User: My target is Fdx4 from Desulfobacteraceae: MSFFITKECTGCMACLLICPSQAIKGEKKEPHTIQDELCIDCGACGRVCAFQAVLDNFGDIASRIPKKDWDRPVFNLDTCISCNICTDTCPTNALESKLQKPKNLHTYPWLAREKDCIACGFCALECPVDAIEMKKENEGI

My starting nanobody is: QVQLQESGGGLVQPGGSLRLSCAASGSIHTINSMGWYRQPPGKQREWVATIYKGGRTIYADSVKGRFAISRDNAKNTVYLQMNDLKPEDTAVYYCNARMRYSKSWGQGTQVTVSS

This is the structural model for those sequences.
Amino acid sequence: MSFFITKECTGCMACLLICPSQAIKGEKKEPHTIQDELCIDCGACGRVCAFQAVLDNFGDIASRIPKKDWDRPVFNLDTCISCNICTDTCPTNALESKLQKPKNLHTYPWLAREKDCIACGFCALECPVDAIEMKKENEGI
Amino acid sequence: QVQLQESGGGLVQPGGSLRLSCAASGSIHTINSMGWYRQPPGKQREWVATIYKGGRTIYADSVKGRFAISRDNAKNTVYLQMNDLKPEDTAVYYCNARMRYSKSWGQGTQVTVSS
């Protein structure tokens, strides 16, 4: 089951504008719909909906979360194998790789464009060595 | 929920080959990637190879060029072809599936590379 927009949608367009796969259709002030075949299950539409009009892929009402409270990827560079999977999988291209260790020619990921991050967690999910943890900005590293 | 069943382990001489299989059942449409991990005797489990939903594969440096991961979508089965096996490849091999918010593990299959 993909994410679903209910009749409670007011047509505010927040979900349409943030959807990284352009899976959402609708006109201003009219209920929007999600095209299942284009949805990547990132959850961004639910996190921005102020009207509780989005059901998650379990059928539960998704809660709005202010962007300042979204989890962000935190990278353990000791565990990381420099495979670039996380950078390649990011649906908004919010990650880059750069040299981060002296005398080490491997590049390592970092959150280069935090404002583009939609807190989907795909980078952490897809990391084969679990070098990425999704944490709130204020919860310590 | 996803269940994984490994098979294909065994005893092989150095330089030999084995093919491991991992059959997935249950909510298989929720799987984003499948992979193989191994636990050598007395050591921690380590990553071996992963195949992603789109077909991209990635390997640990220790197995590149010797191991190949592949998938048969009709059978919901992932394979690990292991060639040019070395004694250090001796381990219990585990199949893993990664879903959006969870992981599933198989029970493991023993691979022993010995003269």
């Amino acid at each position: 089951m993909s994410f679903f927009i209910t009749k409670e949608c007011t047509g505010c367009m927040a979900c349409l504008l943030i959807c990284p796969s352009q899976a959402i259709k609708g006109e201003k002030k009219e209920p929007h719909t999600i095209q299942d075949e284009l949805c990547i299950d990132c959850g961004a539409c639910g996190r921005v909906c102020a009207f509780q009009a989005v059901l998650d892929n379990f059928g539960d009402i998704a809660s709005r979360i202010p962007k300042k409270d979204w989890d962000r990827p935190v990278f353990n560079l000791d565990t990381c194998i420099s495979c670039n999977i996380c950078t390649d999988t990011c649906p908004t291209n919010a990650l880059e790789s750069k040299l981060q260790k002296p005398k080490n020619l491997h590049t390592y990921p970092w959150l280069a464009r935090e404002k583009d991050c939609i807190a989907c967690g795909f980078c952490a999910l897809e990391c084969p060595v679990d070098a990425i943890e999704m944490k709130k900005e204020n919860e310590g590293i | 929920q996803v269940q994984l069943q490994e098979s294909g382990g065994g005893l092989v001489q150095p330089g030999g080959s084995l093919r491991l299989s991992c059959a997935a059942s249950g909510s298989i449409h929720t799987i984003n990637s499948m992979g193989w991990y191994r636990q050598p005797p007395g050591k921690q489990r380590e990553w071996v190879a992963t195949i992603y939903k789109g077909g991209r594969t990635i390997y640990a440096d220790s197995v590149k060029g010797r191991f190949a991961i592949s998938r048969d979508n009709a059978k919901n089965t992932v394979y690990l072809q292991m060639n040019d096996l070395k004694p250090e490849d001796t381990a219990v091999y585990y199949c893993n599936a990664r879903m959006r918010y969870s992981k599933s593990w198989g029970q493991g299959t023993q691979v022993t590379v010995s003269s």

Where do they meet?

Expert: The site combines hydrophobic target residues, including Ile81, Ile85, Phe122 and Pro128, with acidic Asp88, Glu126 and Asp130. The binder's framework Tyr37 and Trp47 meet target Pro128, CDR2 covers target Ile85, and CDR3 forms salt bridges with target Asp130. Numbering is sequential along each chain, not an antibody scheme. Every structure and outcome here comes from computation, not experiment.

User: What does S33K do?

Expert: Predicted binding is sharply reduced. Binder Ser33 in CDR1 only grazes target Glu126, and with lysine the complex cannot be placed reliably. A positive charge might seem suited to glutamate, but there may be too little room for so long a side chain.

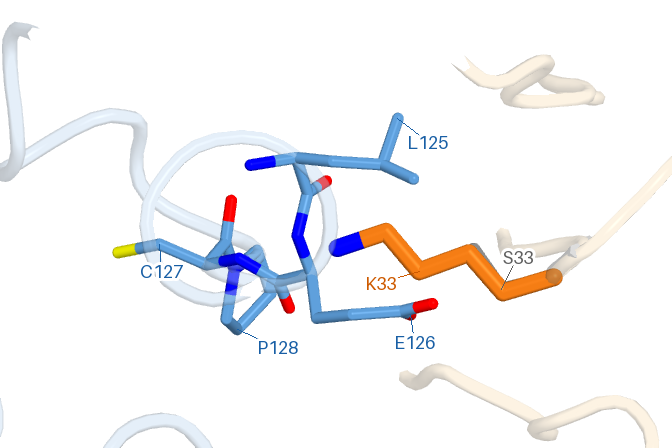
S33K is overlaid on the earlier pose near target Glu126 and Pro128, with the old side chain gray, the new orange and target residues blue. In every panel, a dashed line is a polar contact in that particular model; some don't hold up in repeat predictions, and the text doesn't count them.

User: And S33Q/Y52S?

Expert: This ranks far worse than the start, which remains the reference, the best design so far. Binder Tyr52 in CDR2 rests against target Ile85 and Glu126, hydrogen bonding to the latter's backbone. Serine probably cannot fill that space, but the variant's pose is uncertain and neither mutation is isolated.

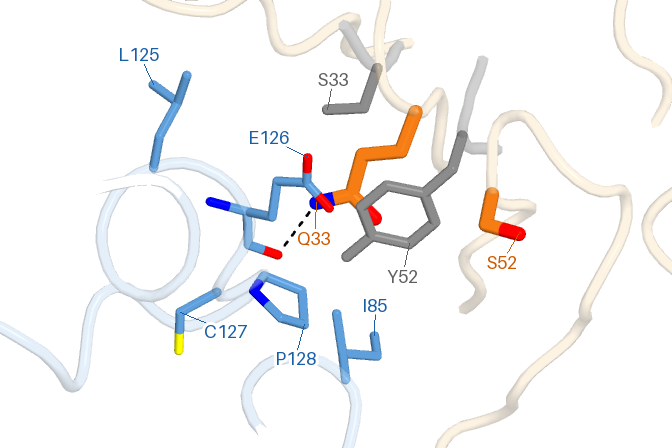
S33Q/Y52S is shown with target Ile85, Glu126 and Pro128.

User: What about N32Y/S33G/R56I/I58V?

Expert: It is predicted to bind much worse and is dropped. In the reference, binder Asn32 and Ser33 skim target Glu126, binder Arg56 pairs with target Asp88, and binder Ile58 lies against target Cys83. Without a dependable new pose, the cause is unclear.

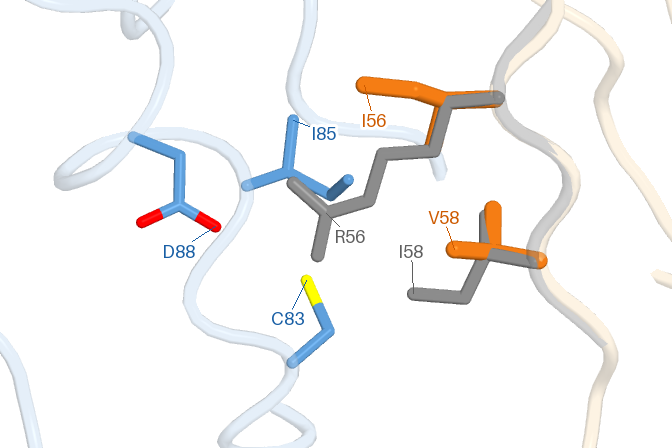
R56I/I58V is overlaid on the earlier pose beside target Cys83, Ile85 and Asp88.

User: How does N32R/Y52R/R56I/Y101R fare?

Expert: Predicted binding is improved, making this the reference. Where asparagine hardly reaches, binder Arg32 forms a salt bridge with target Glu126 and a hydrogen bond with target Thr89. Binder Arg52 keeps the contact with target Ile85 and takes over the bridge to target Asp88, while binder Ile56 has no stable partner. Binder position 101 gains only glancing contacts. The arginines facing acids plausibly explain the gain, though the step cannot separate them.

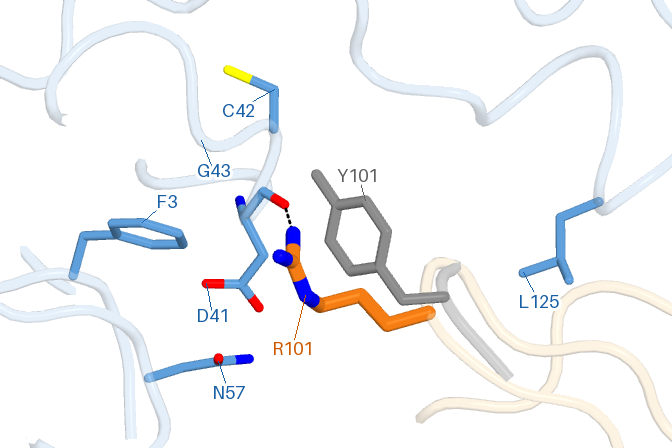
Y101R is shown near target Asp41, Asn57 and Leu125, with the old binder overlaid on the new pose.

User: From there, what does T50G/R52T give?

Expert: It is computed to be strongly unfavorable and is not kept. Binder Thr50 brushes target Pro128, and binder Arg52 bridges to target Asp88. No reliable pose emerges, perhaps because shrinking both CDR2 side chains removes surface and charge together.

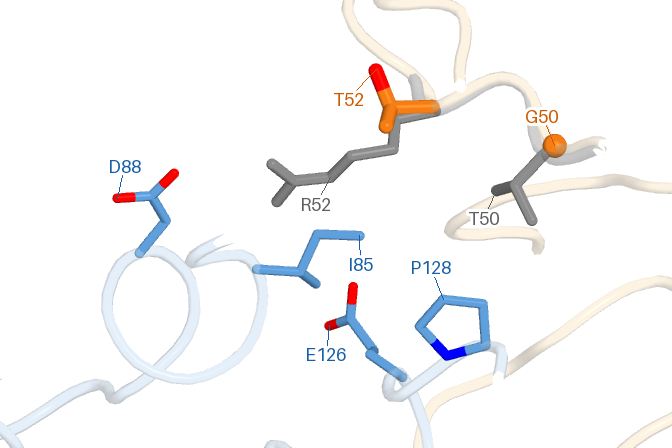
T50G/R52T is overlaid on the earlier pose near target Ile85, Asp88 and Pro128.

User: And K103F?

Expert: It ranks far worse, so lysine stays. Binder Lys103 in CDR3 lies along target Leu125 and pairs with target Asp130. The variant's placement is uncertain, but phenylalanine cannot form that salt bridge, suggesting that the charge matters.

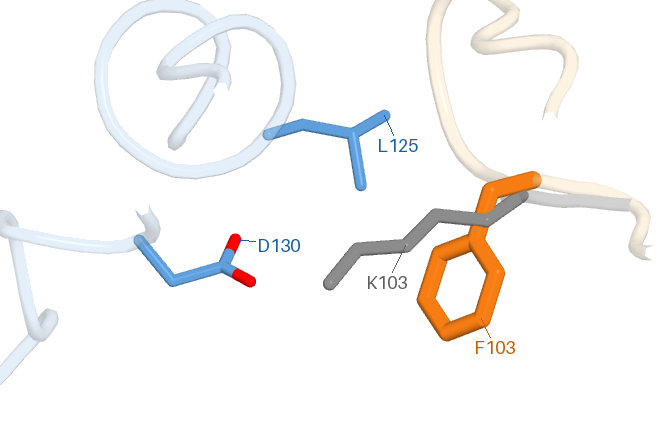
K103F is overlaid on the earlier pose beside target Leu125 and Asp130.

User: What happens with T30R/I58Y?

Expert: The pair is predicted to bind better and is carried forward. Binder Ile58 offers only nonpolar contact with target Cys83 and Ile85, whereas tyrosine covers target Ile85 and hydrogen bonds to target Asp88. A ring with a hydroxyl suits this border between hydrophobic and acidic surface. Binder position 30, previously free, just reaches target Met1, so tyrosine is the likelier contributor, though untested alone.

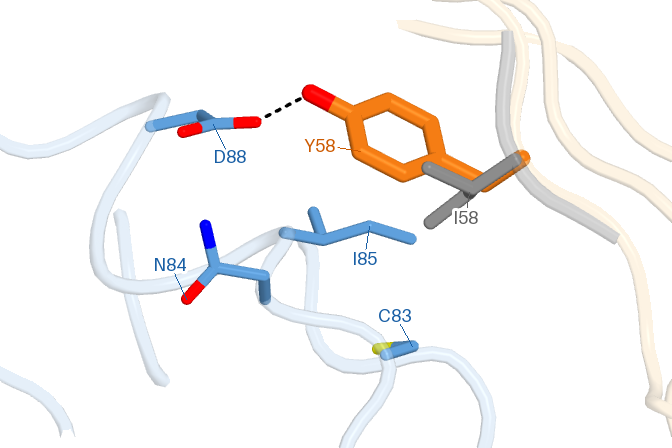
I58Y is shown with target Cys83, Ile85 and Asp88, with the old binder overlaid on the new pose.

User: How about R32W?

Expert: Predicted binding is reduced, and the reference stands. Tryptophan still contacts and hydrogen bonds to target Glu126, but loses arginine's salt bridge there and its contacts with target Thr89 and Phe122. Aromatic bulk apparently cannot replace charge and reach.

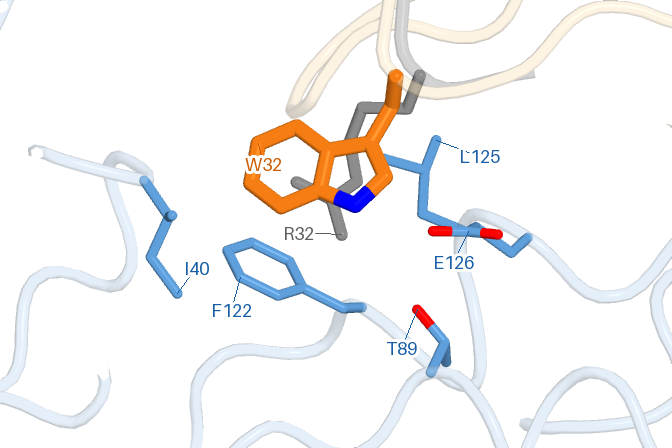
R32W is shown among target Thr89, Phe122 and Glu126.

User: And R32W/S33K/M99S/R100Y?

Expert: This ranks far below the reference, with no trustworthy pose. It removes the charges that pair binder Arg32 with target Glu126 and binder Arg100 with target Asp41; binder Met99 only skims target Leu125. R32W and S33K are each unfavorable alone in earlier steps, so the CDR3 mutations cannot be judged.

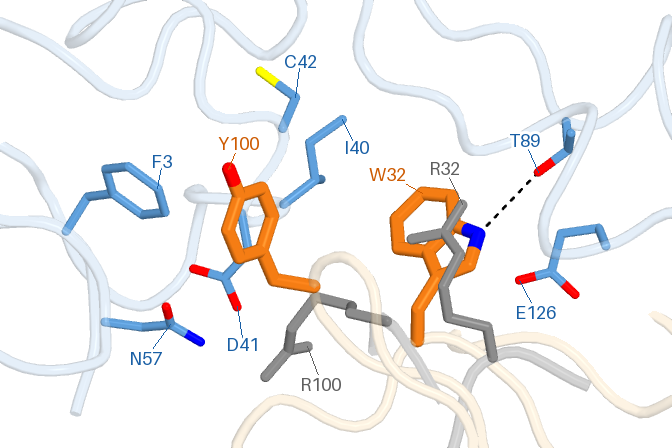
R32W/R100Y is shown with target Asp41, Thr89 and Glu126.

User: What does R32I/Y58V/R98G/R100K do?

Expert: Predicted binding is greatly reduced, so it is discarded. All four original side chains engage target acids, and binder Arg98 both bridges to target Asp130 and hydrogen bonds to the backbone of target Leu125 and Cys127. Losing several polar anchors at once may be why no convincing pose remains.

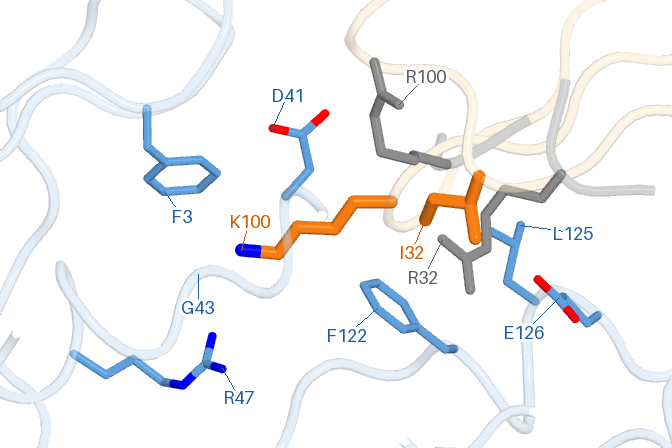
R32I/R100K is shown near target Asp41, Phe122 and Glu126.

User: What about S33N?

Expert: This mutation is computed to be favorable and joins the reference. Unlike serine, binder Asn33 sits firmly against target Glu126, hydrogen bonding to both its side chain and backbone. The short amide seems to reach without crowding. Binder Arg100 also gains a hydrogen bond to the backbone of target Cys42.

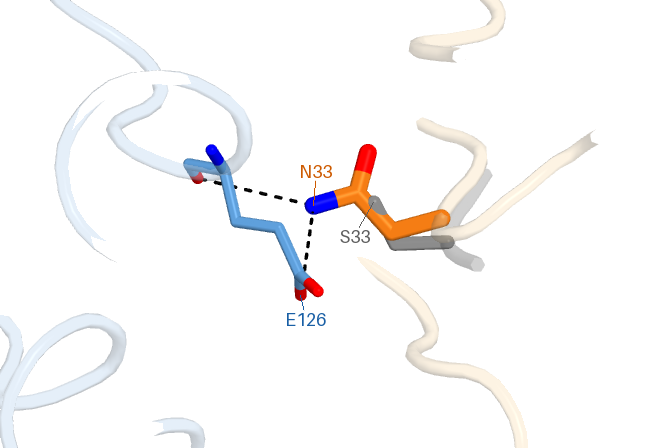
S33N is shown beside target Glu126.

User: And R52A/Y58D/R98Q/R101I?

Expert: It is predicted to bind far worse and is set aside. In the reference, binder Arg52 now pairs with target Glu126 and binder Arg98 with target Asp130, while binder Arg101 is free. Removing these charges and replacing tyrosine with an acid near target Asp88 probably spoils the charge match, though the new pose is unresolved.

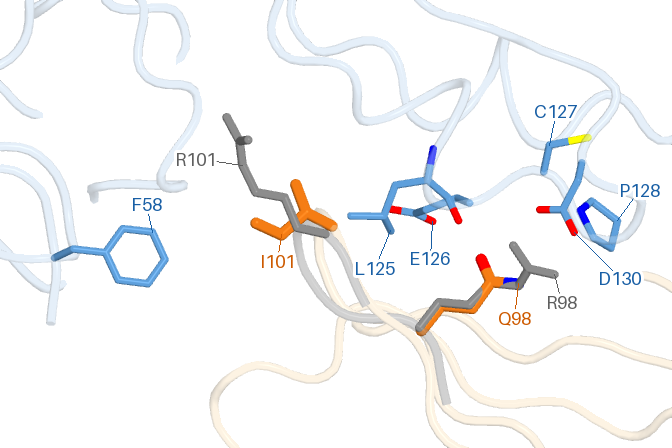
R98Q/R101I is overlaid on the earlier pose near target Leu125, Glu126 and Asp130.

User: How does I56R/S102F compare?

Expert: Predicted binding is essentially unchanged, so the reference holds. Neither original residue has a lasting contact. Binder Arg56 adds a salt bridge to target Asp88, and binder Phe102 grazes target Phe58 and Leu125. The contacts do not explain the lack of gain.

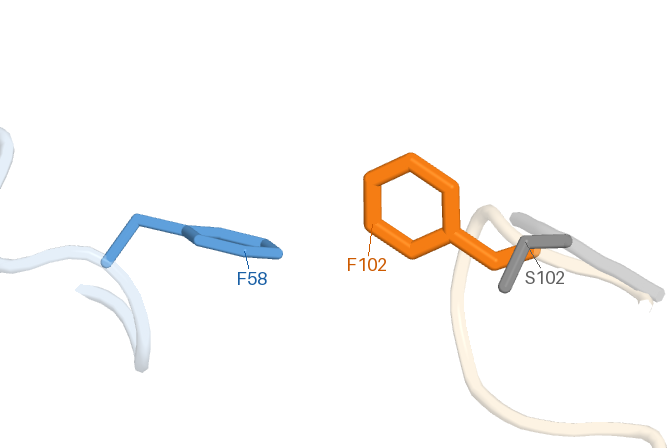
S102F is shown beside target Phe58.

User: What about R32K/Y58L?

Expert: It ranks much worse and is not kept. Binder Lys32 still touches target Glu126 but lacks the salt bridge and the hydrogen bond to target Thr89. Binder Leu58 meets target Cys83 instead of Ile85 and Asp88. The pose shifts, and binder Asn33 loses a hydrogen bond to target Glu126. Charge alone may be insufficient at binder position 32, but either mutation could be responsible.

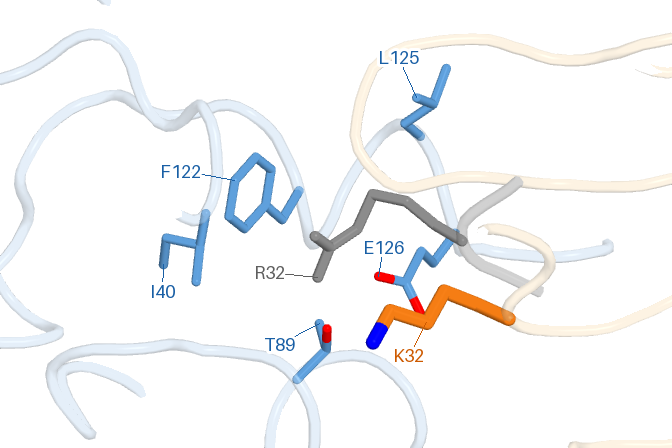
R32K is shown among target Thr89, Phe122 and Glu126.

User: And M99Q/S102F?

Expert: This ranks about level with the reference, which stays. Binder Gln99 brushes target Leu125 as methionine does, and binder Phe102 gains contact with target Phe58. Binder Arg30 acquires a salt bridge to target Asp36 while binder Arg52 loses its bridge to target Glu126, so gains and losses may cancel.

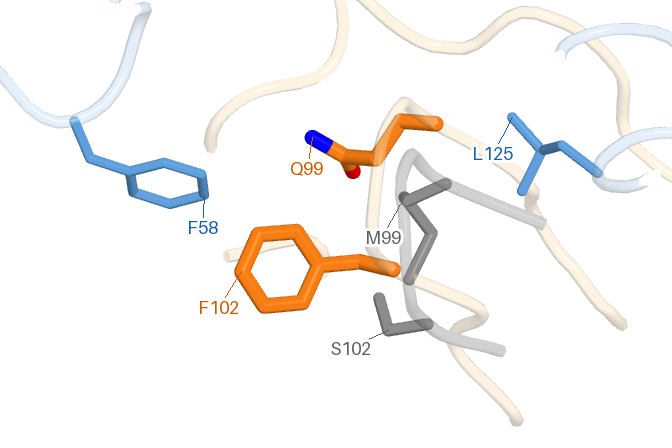
M99Q/S102F is shown with target Phe58 and Leu125.

User: Which design is best overall, and what does this target want?

Expert: The best carries T30R/N32R/S33N/Y52R/R56I/I58Y/Y101R and is predicted to bind far better than the start, with a confidently modelled interface. Its sequence is: QVQLQESGGGLVQPGGSLRLSCAASGSIHRIRNMGWYRQPPGKQREWVATIRKGGITYYADSVKGRFAISRDNAKNTVYLQMNDLKPEDTAVYYCNARMRRSKSWGQGTQVTVSS

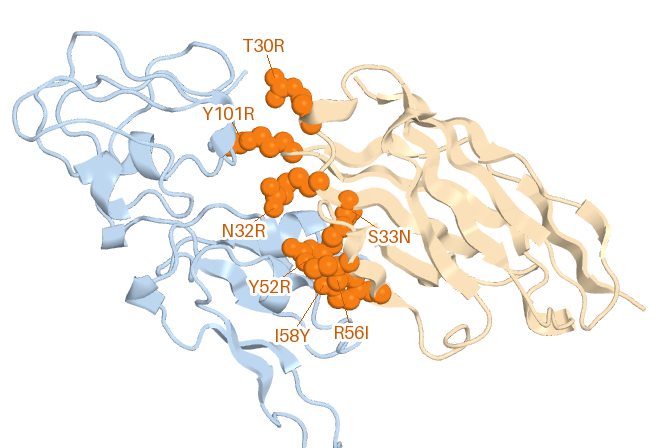
The final complex shows the target in pale blue and the binder in pale orange, with side chains that differ from the start as orange spheres.

The predictions favor positive charges and hydrogen bond donors aimed at the target's acids. Binder Arg32, Asn33 and Arg52 surround target Glu126, binder Tyr58 spans target Ile85 and Asp88, and binder Arg98 and Lys103 pair with target Asp130. Single mutations support binder Arg32, Asn33 and Lys103 most directly. Binder Arg100 holds the backbone of target Asp41 and Cys42, and the framework aromatics Tyr37 and Trp47, never varied, cover target Pro128.

On the binder, the predictions disfavor long side chains at 33, replacing arginine at 32 and losing the charge at 103. From combined mutations only, they also argue against small residues at 52, neutral ones at 98 and giving up tyrosine at 58. Extra contacts from 56 and 102 bring no clear predicted benefit.